Substitutions in a minibinder against a putative head tail adaptor

The target is a putative head tail adaptor from unclassified Caudoviricetes, or possibly one domain of it.

Target sequence: MAKSVRTGEMRTAVEFYSVEHGINANGFPTETEKALFSGPVACKWVTAHGSEAMENMRLNLEQTATLTTRYTPKITVRSRCRRKDDPAGQEWEIVNLNDVEGRHKTLEIYVRRVVKA

Starting binder sequence: QMVVYPDVEIEVEDVNKAQAIEYVEKLQVLVNTFEQQGLTKDEDYLISKRSLKILQKRKRELLQ

This is the structural model for those sequences.
């Protein structure tokens, strides 16, 4: 059937994970990252630019990006991700998901940079 | 021998060292993505998997 994203456009390796919260033996809160997949996922990655990026800065909002990959139910709005090619390991949180045309073929993932306070 | 990357058939003999390194790296992630999601009967997967195997051999030859 029709494809929404071409395989040649999925050139960014992205690690998806969830954050699990717990308490250690001393009663202190802990946070553990759990990978959603055995390795990175190939995605098309488009960082917000032009007028969208300027509006984000004007409103003091963090940088955003749109990812496109093949559909998977494992990625949820509670997931986070990192680009494998980013040595700083910038964390991105998922703000929305779209199963394109409801076809279970292409997943659009809208992400925002996680800011350390 | 022909391989497909990105969405174009190319002669594997025309793939230089830098291209081989990049193509294998990108195709490995793509193939793993299909396998992780159970899309192993997808035509794009099958083409990508075949191309990955051929390019892995080419890369090994170029890195000797």
């Amino acid at each position: 059937m029709a494809k929404s994203v071409r395989t040649g456009e999925m050139r960014t390796a992205v690690e998806f994970y969830s954050v699990e919260h717990g308490i250690n033996a001393n009663g202190f809160p802990t946070e553990t990252e759990k990978a959603l997949f055995s390795g990175p996922v190939a995605c098309k990655w488009v960082t917000a630019h032009g007028s969208e990026a300027m509006e984000n800065m004007r409103l003091n909002l963090e940088q955003t990006a749109t990812l496109t990959t093949r559909y998977t139910p494992k990625i949820t709005v509670r997931s986070r991700c990192r680009r494998k090619d980013d040595p700083a390991g910038q964390e991105w949180e998922i703000v929305n998901l779209n199963d394109v045309e409801g076809r279970h073929k292409t997943l659009e993932i809208y992400v925002r940079r996680v800011v350390k306070a | 021998q022909m391989v497909v990357y990105p969405d174009v058939e190319i002669e594997v003999e025309d793939v230089n060292k830098a291209q081989a390194i990049e193509y294998v790296e990108k195709l490995q992630v793509l193939v793993n993505t299909f396998e992780q999601q159970g899309l192993t009967k997808d035509e794009d997967y099958l083409i990508s998997k075949r191309s990955l195997k051929i390019l892995q051999k080419r890369k090994r030859e170029l890195l000797q």

Every structure and outcome here is computed, and nothing has been measured at the bench.

The first mutant is F34M. Its predicted binding outcome is a large loss against the starting design, which remains the reference, meaning the best design so far. Phe34, on the binder's first helix, rests against target Thr7 and Arg70. With methionine the model cannot place the binder reliably. Both side chains are hydrophobic, so the ring's shape or rigidity probably matters here.

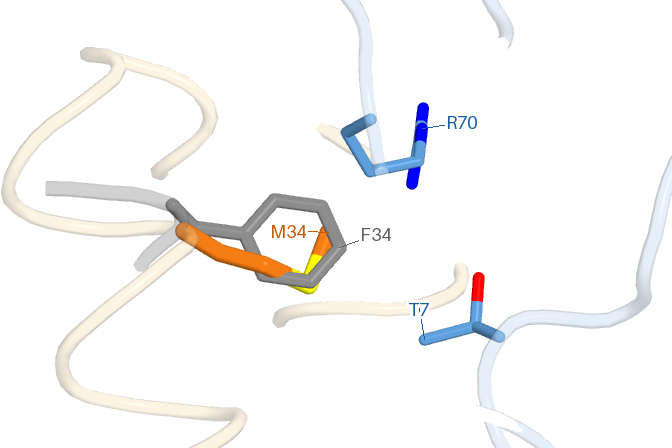
F34M with target Thr7 and Arg70, showing the old side chain in gray, the new one in orange and target residues in blue. Here and below, any dashes link polar atoms that lie close in one sampled model; the discussion ignores those that don't recur across predictions.

If D7N/D42K is made, the binder is expected to bind worse, and the reference stands. Both positions lie in binder loops. Asp7 forms a salt bridge with target Arg6 and hydrogen bonds to target Thr7 and the Gly8 backbone, while Asp42 pairs with target Arg70. The mutant docks differently: Asn7 makes a backbone-to-backbone hydrogen bond with target Val5, and Lys42 finds no lasting partner. Removing acids that face arginines is a plausible cause, though their shares cannot be separated.

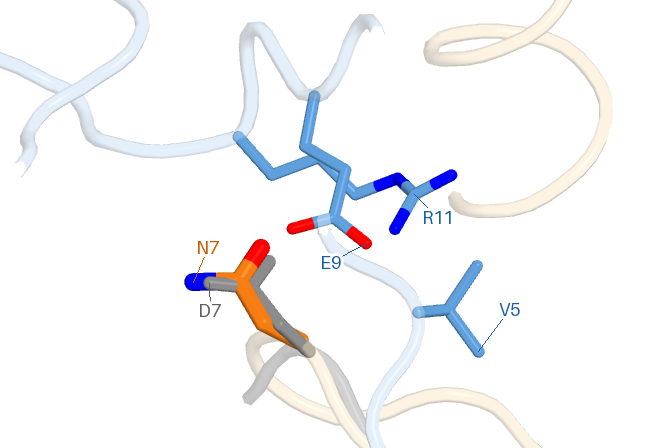
D7N with target Val5, Glu9 and Arg11, the old binder superimposed on the new pose.

With K26R/F34S, predicted binding weakens sharply, so neither substitution is kept. In the reference's first helix, Lys26 lies against target Arg11 and Phe34 against target Thr7 and Arg70. The mutant has no dependable docked structure. Arginine preserves the charge at 26, whereas serine removes the ring at 34. That makes F34S the likelier culprit given the F34M result, but K26R is not tested alone.

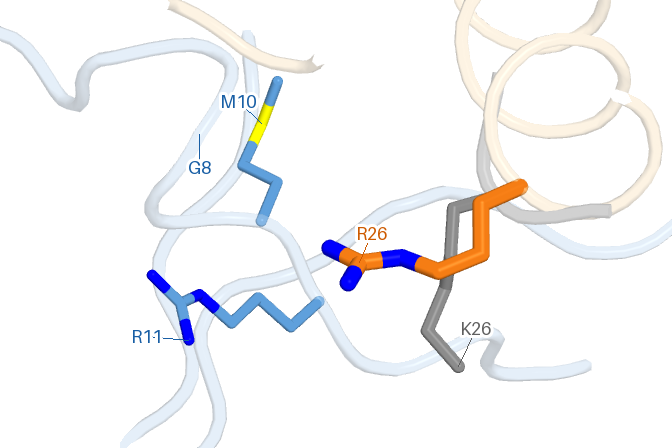
K26R with target Gly8, Met10 and Arg11.

For V29M, the takeaway is that modelled binding deteriorates, and valine stays. Val29, in the binder's first helix, nestles against target Ala13, Pro40 and Ala42. Methionine keeps the alanines and reaches target Arg11 and Thr12, but leaves Pro40. Binder Lys26 also stops leaning on target Arg11, and binder Leu30 on target Ala42. The patch seems to suit a compact side chain, with a longer one disturbing its neighbours.

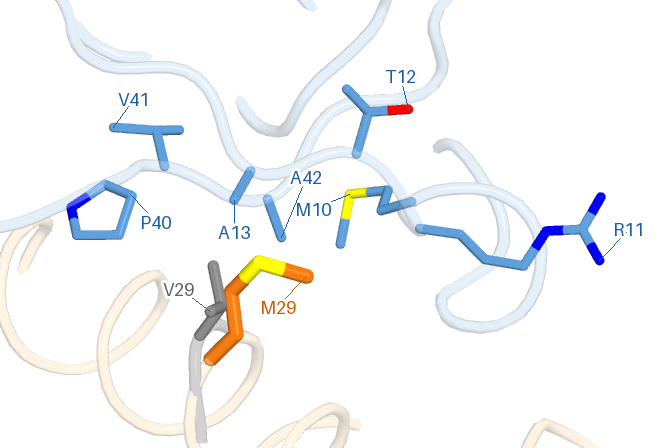
V29M with target Met10 to Ala13 and Pro40 to Ala42.

The P6E substitution is predicted to boost affinity, and this mutant becomes the reference. Pro6, in a loop near the binder's N-terminus, touches target Gly8, whereas glutamate extends along target Arg11. Binder Asp44, in the second helix, gains a hydrogen bond to target Thr7, while binder Lys26 no longer rests against Arg11. An acid suits an arginine neighbour, but the benefit could also come from the longer reach or from freeing the backbone of proline's constraint.

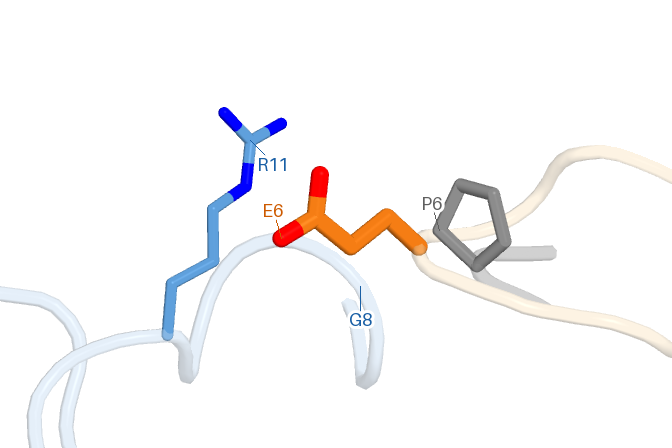
P6E with target Gly8 and Arg11.

The F34N/L39M mutant is expected to be far less able to bind, and it is dropped. Binder Asn34 trades the ring's contact with target Thr7 for a hydrogen bond to target Arg70. In the loop after the first helix, Met39 keeps leucine's contact with Arg70 and adds target Lys105. Binder Thr33 settles against target Ala42, but binder Asp7 and Lys26 lose their hydrogen bonds to the target backbone, and binder Val29 leaves target Ala13. The result fits a need for Phe34, although L39M may contribute.

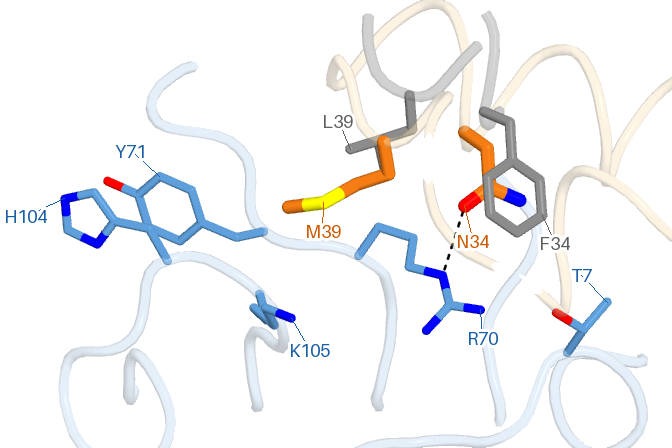
F34N/L39M with target Thr7, Arg70, Tyr71, His104 and Lys105.

For D42S, the computed outcome relative to the reference is a large loss, so aspartate stays. The binder's salt bridge to target Arg70 disappears, and the short, neutral serine makes no consistent contact. Binder Leu30 also lifts off target Ala42, and binder Asp44 stops resting on target Thr7. A new hydrogen bond from binder Gln36 to the target Ser38 backbone does not compensate. This single substitution points to the charge pair as an important anchor.

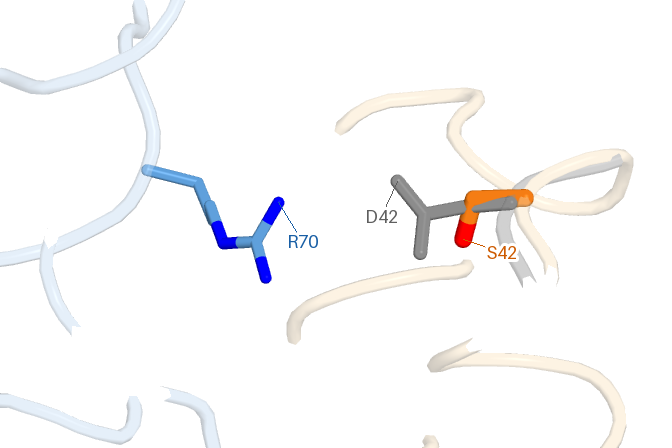
D42S with target Arg70.

If E6L is made, the binder should bind about equally well according to the model, and the reference keeps Glu6. Leucine still lies against target Arg11 and also touches target Gly8. Binder Asp7 gains a hydrogen bond to target Thr7 and contact with Gly8, but loses its salt bridge to target Arg6. Binder Asp44 loses its own hydrogen bond to Thr7. These exchanges may cancel out, and they suggest that position 6 can engage Arg11 without a negative charge.

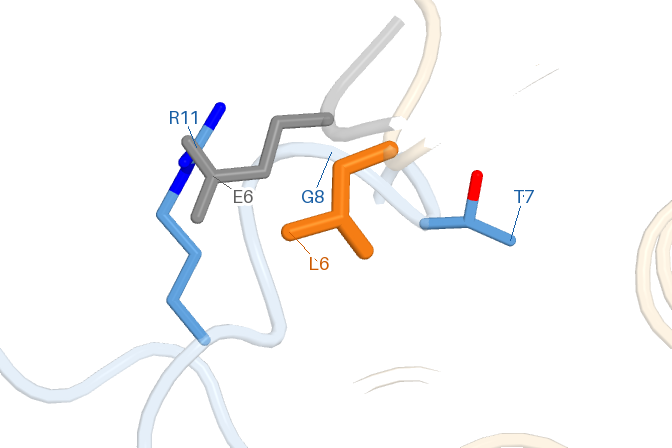
E6L with target Thr7, Gly8 and Arg11.

With T33A, binding is predicted to weaken greatly, and threonine is retained. Thr33, in the binder's first helix, hydrogen bonds to the backbone of target Ala42. Alanine has no hydroxyl to offer, and the model no longer settles on a trustworthy complex. Backbone groups along a strand need precisely placed partners, so this bond may fix the helix in register on the target.

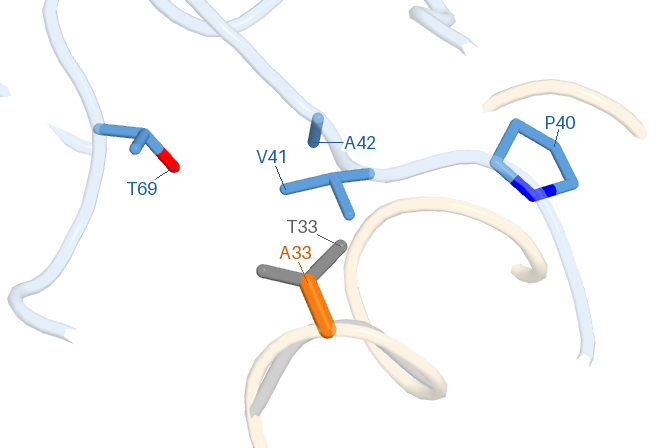
T33A, superimposed on the earlier design's pose, with target Pro40, Val41, Ala42 and Thr69.

The takeaway for V29W is a severe deterioration in predicted binding, which leaves the reference unchanged. Binder Val29 fits against target Ala13, Pro40 and Ala42, but tryptophan yields no credible binding arrangement. With methionine moderately harmful and the bulkier indole much more so, limited room between the helix and this patch is the likely explanation.

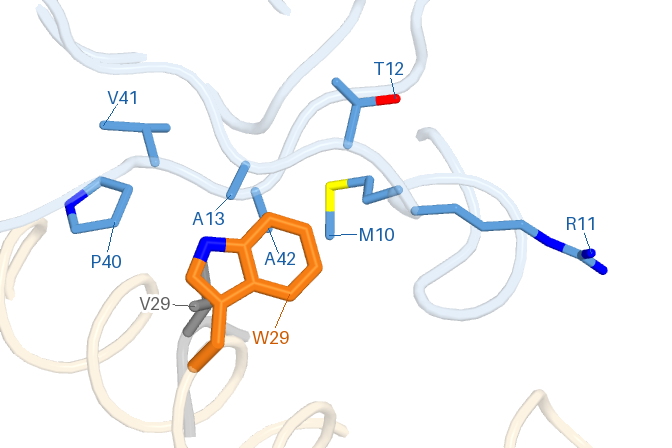
V29W with target Met10 to Ala13 and Pro40 to Ala42.

The Q37M substitution raises computed affinity and joins Glu6 in the new reference. At this position, near the end of the binder's first helix, both side chains lie against target Arg70 and Thr72. Binder Gln36 gains a hydrogen bond to the target Ser38 backbone, while binder Leu30 loses touch with target Ala42. The contacts alone do not explain the gain, though a nonpolar side chain may cover the carbon-rich parts of these residues better than an amide does.

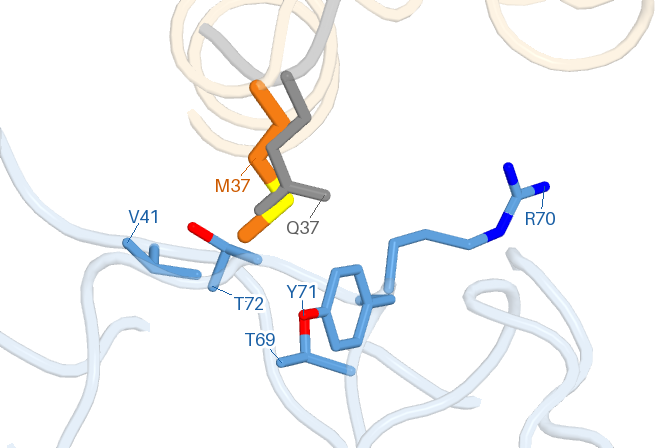
Q37M with target Val41 and Thr69 to Thr72.

The E6Q/M37F mutant is predicted to be better able to bind, and both substitutions are carried forward. Binder Gln6 stays against target Arg11, without the salt bridge that Glu6 makes in the reference. Binder Phe37 keeps target Arg70 and Thr72 and also reaches the target's own Phe37, Val41 and Tyr71. Binder Leu30 returns to target Ala42. A ring filling this partly aromatic site is an appealing explanation, but neither substitution is tested separately.

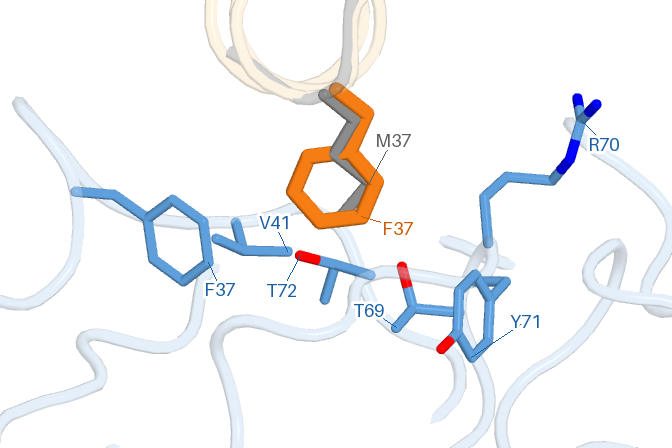
M37F with target Phe37, Val41 and Thr69 to Thr72.

The modelled binding outcome for L39S is a large loss against the new reference, so leucine is kept. Binder Leu39 leans on target Arg70, whereas serine makes no persistent contact with the target. Arginine has a long hydrocarbon stem beneath its charged tip. Position 39 probably needs enough bulk to cover it, which may also steady Arg70 for its pairing with binder Asp42.

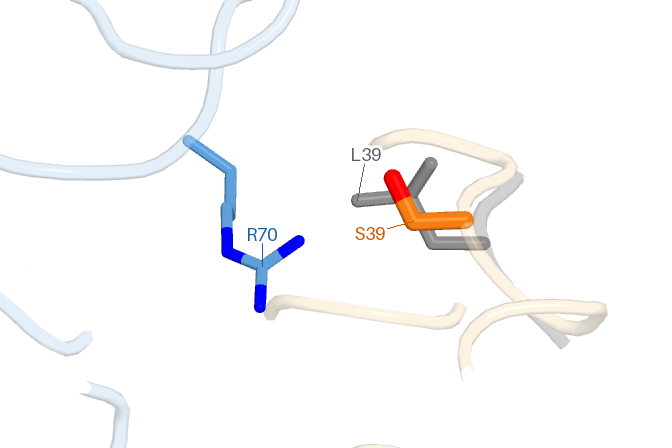
L39S with target Arg70.

If D7S/L39E is made, predicted binding is worse, and the reference holds. Binder Ser7 preserves the hydrogen bond to the target Gly8 backbone but gives up the salt bridge to target Arg6. Binder Glu39 lies along target Arg70, as leucine does, and adds a salt bridge to it. The new charge pair does not rescue the mutant, and the cost could lie with the missing Asp7, with a polar group replacing leucine, or with both.

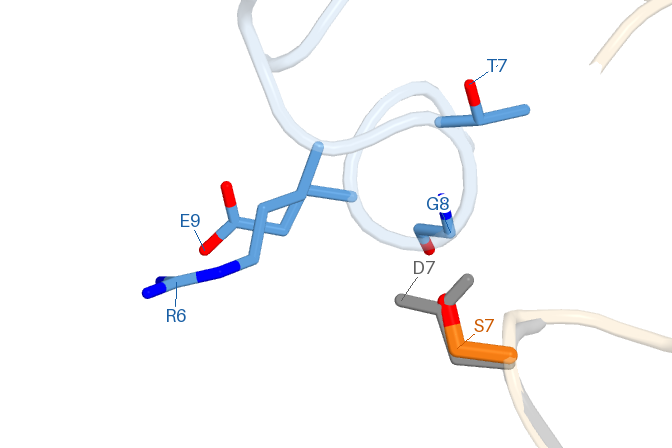
D7S with target Arg6, Thr7, Gly8 and Glu9.

With F37L/D42Y, computed binding falls steeply, and neither substitution is adopted. Binder Leu37 still touches target Phe37, Arg70 and Thr72, but no longer Val41 or Tyr71. Binder Tyr42 loses the salt bridge to Arg70 and finds no stable replacement. Binder Gln36 gains hydrogen bonds to the backbone of target Gly39 and Pro40, while binder Leu30 and Asp44 ease off target Ala42 and Thr7, respectively. Those same contacts vanish in D42S, so the missing acid may suffice to explain the loss, leaving the cost of F37L uncertain.

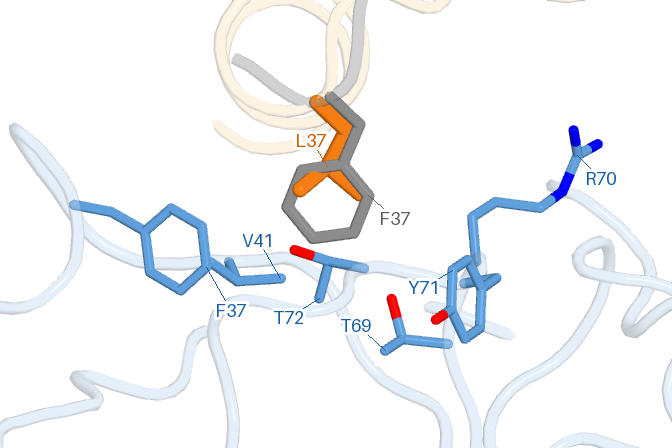
F37L with target Phe37, Val41 and Thr69 to Thr72.

For Q6K/D7A, the takeaway is that predicted binding deteriorates badly, and the reference is unchanged. Binder Lys6 touches target Arg11, as glutamine does, but brings a positive charge close to it. Binder Ala7 only grazes target Gly8, losing both the hydrogen bond to its backbone and the salt bridge to target Arg6. New contacts from binder Leu30 to target Met10 and from binder Gln36 to the target Gly39 backbone do not make up the difference. Repulsion and the lost polar contacts may both contribute.

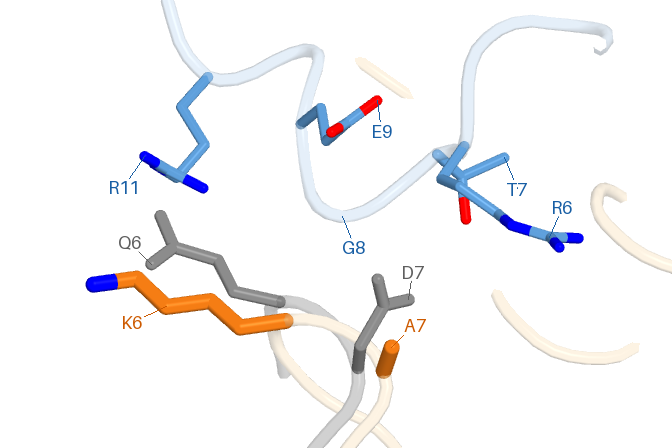
Q6K/D7A with target Arg6 to Glu9 and Arg11.

The best design overall is the one produced by E6Q/M37F, which differs from the start by P6Q/Q37F. Its interface is modelled with confidence, and its predicted binding is far better than that of the starting design.

Final binder sequence: QMVVYQDVEIEVEDVNKAQAIEYVEKLQVLVNTFEQFGLTKDEDYLISKRSLKILQKRKRELLQ

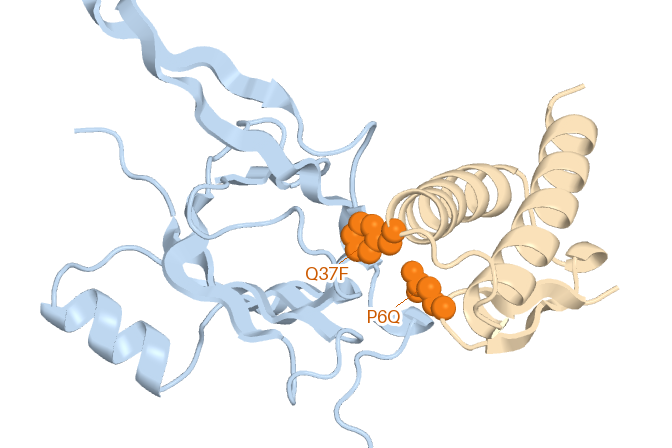
The whole final complex, with the target in pale blue, the binder in pale orange and the side chains that differ from the start as orange spheres.

The predictions favor a binder that surrounds target Arg70 with an acid at position 42 and a sizeable hydrophobic side chain, here leucine, at 39. Along the binder's first helix, they favor compact valine at 29 against target Ala13, Pro40 and Ala42, a threonine hydroxyl at 33 for the target Ala42 backbone, and phenylalanine at 34 against target Thr7. Binder position 37 prefers a nonpolar side chain, and the best design uses a ring there to reach target Phe37, Val41 and Tyr71.

In the binder's N-terminal loop, glutamate, leucine and glutamine all appear acceptable at position 6, beside target Arg11. Aspartate is favored at 7, facing target Arg6 and Gly8, although it is only ever replaced alongside another substitution.

The changes the predictions most clearly argue against are enlarging binder position 29, removing the hydroxyl at 33 or the ring at 34, shrinking 39, and neutralizing 42. Lysine close to the target's arginines also looks unwise, though that evidence comes only from double mutants.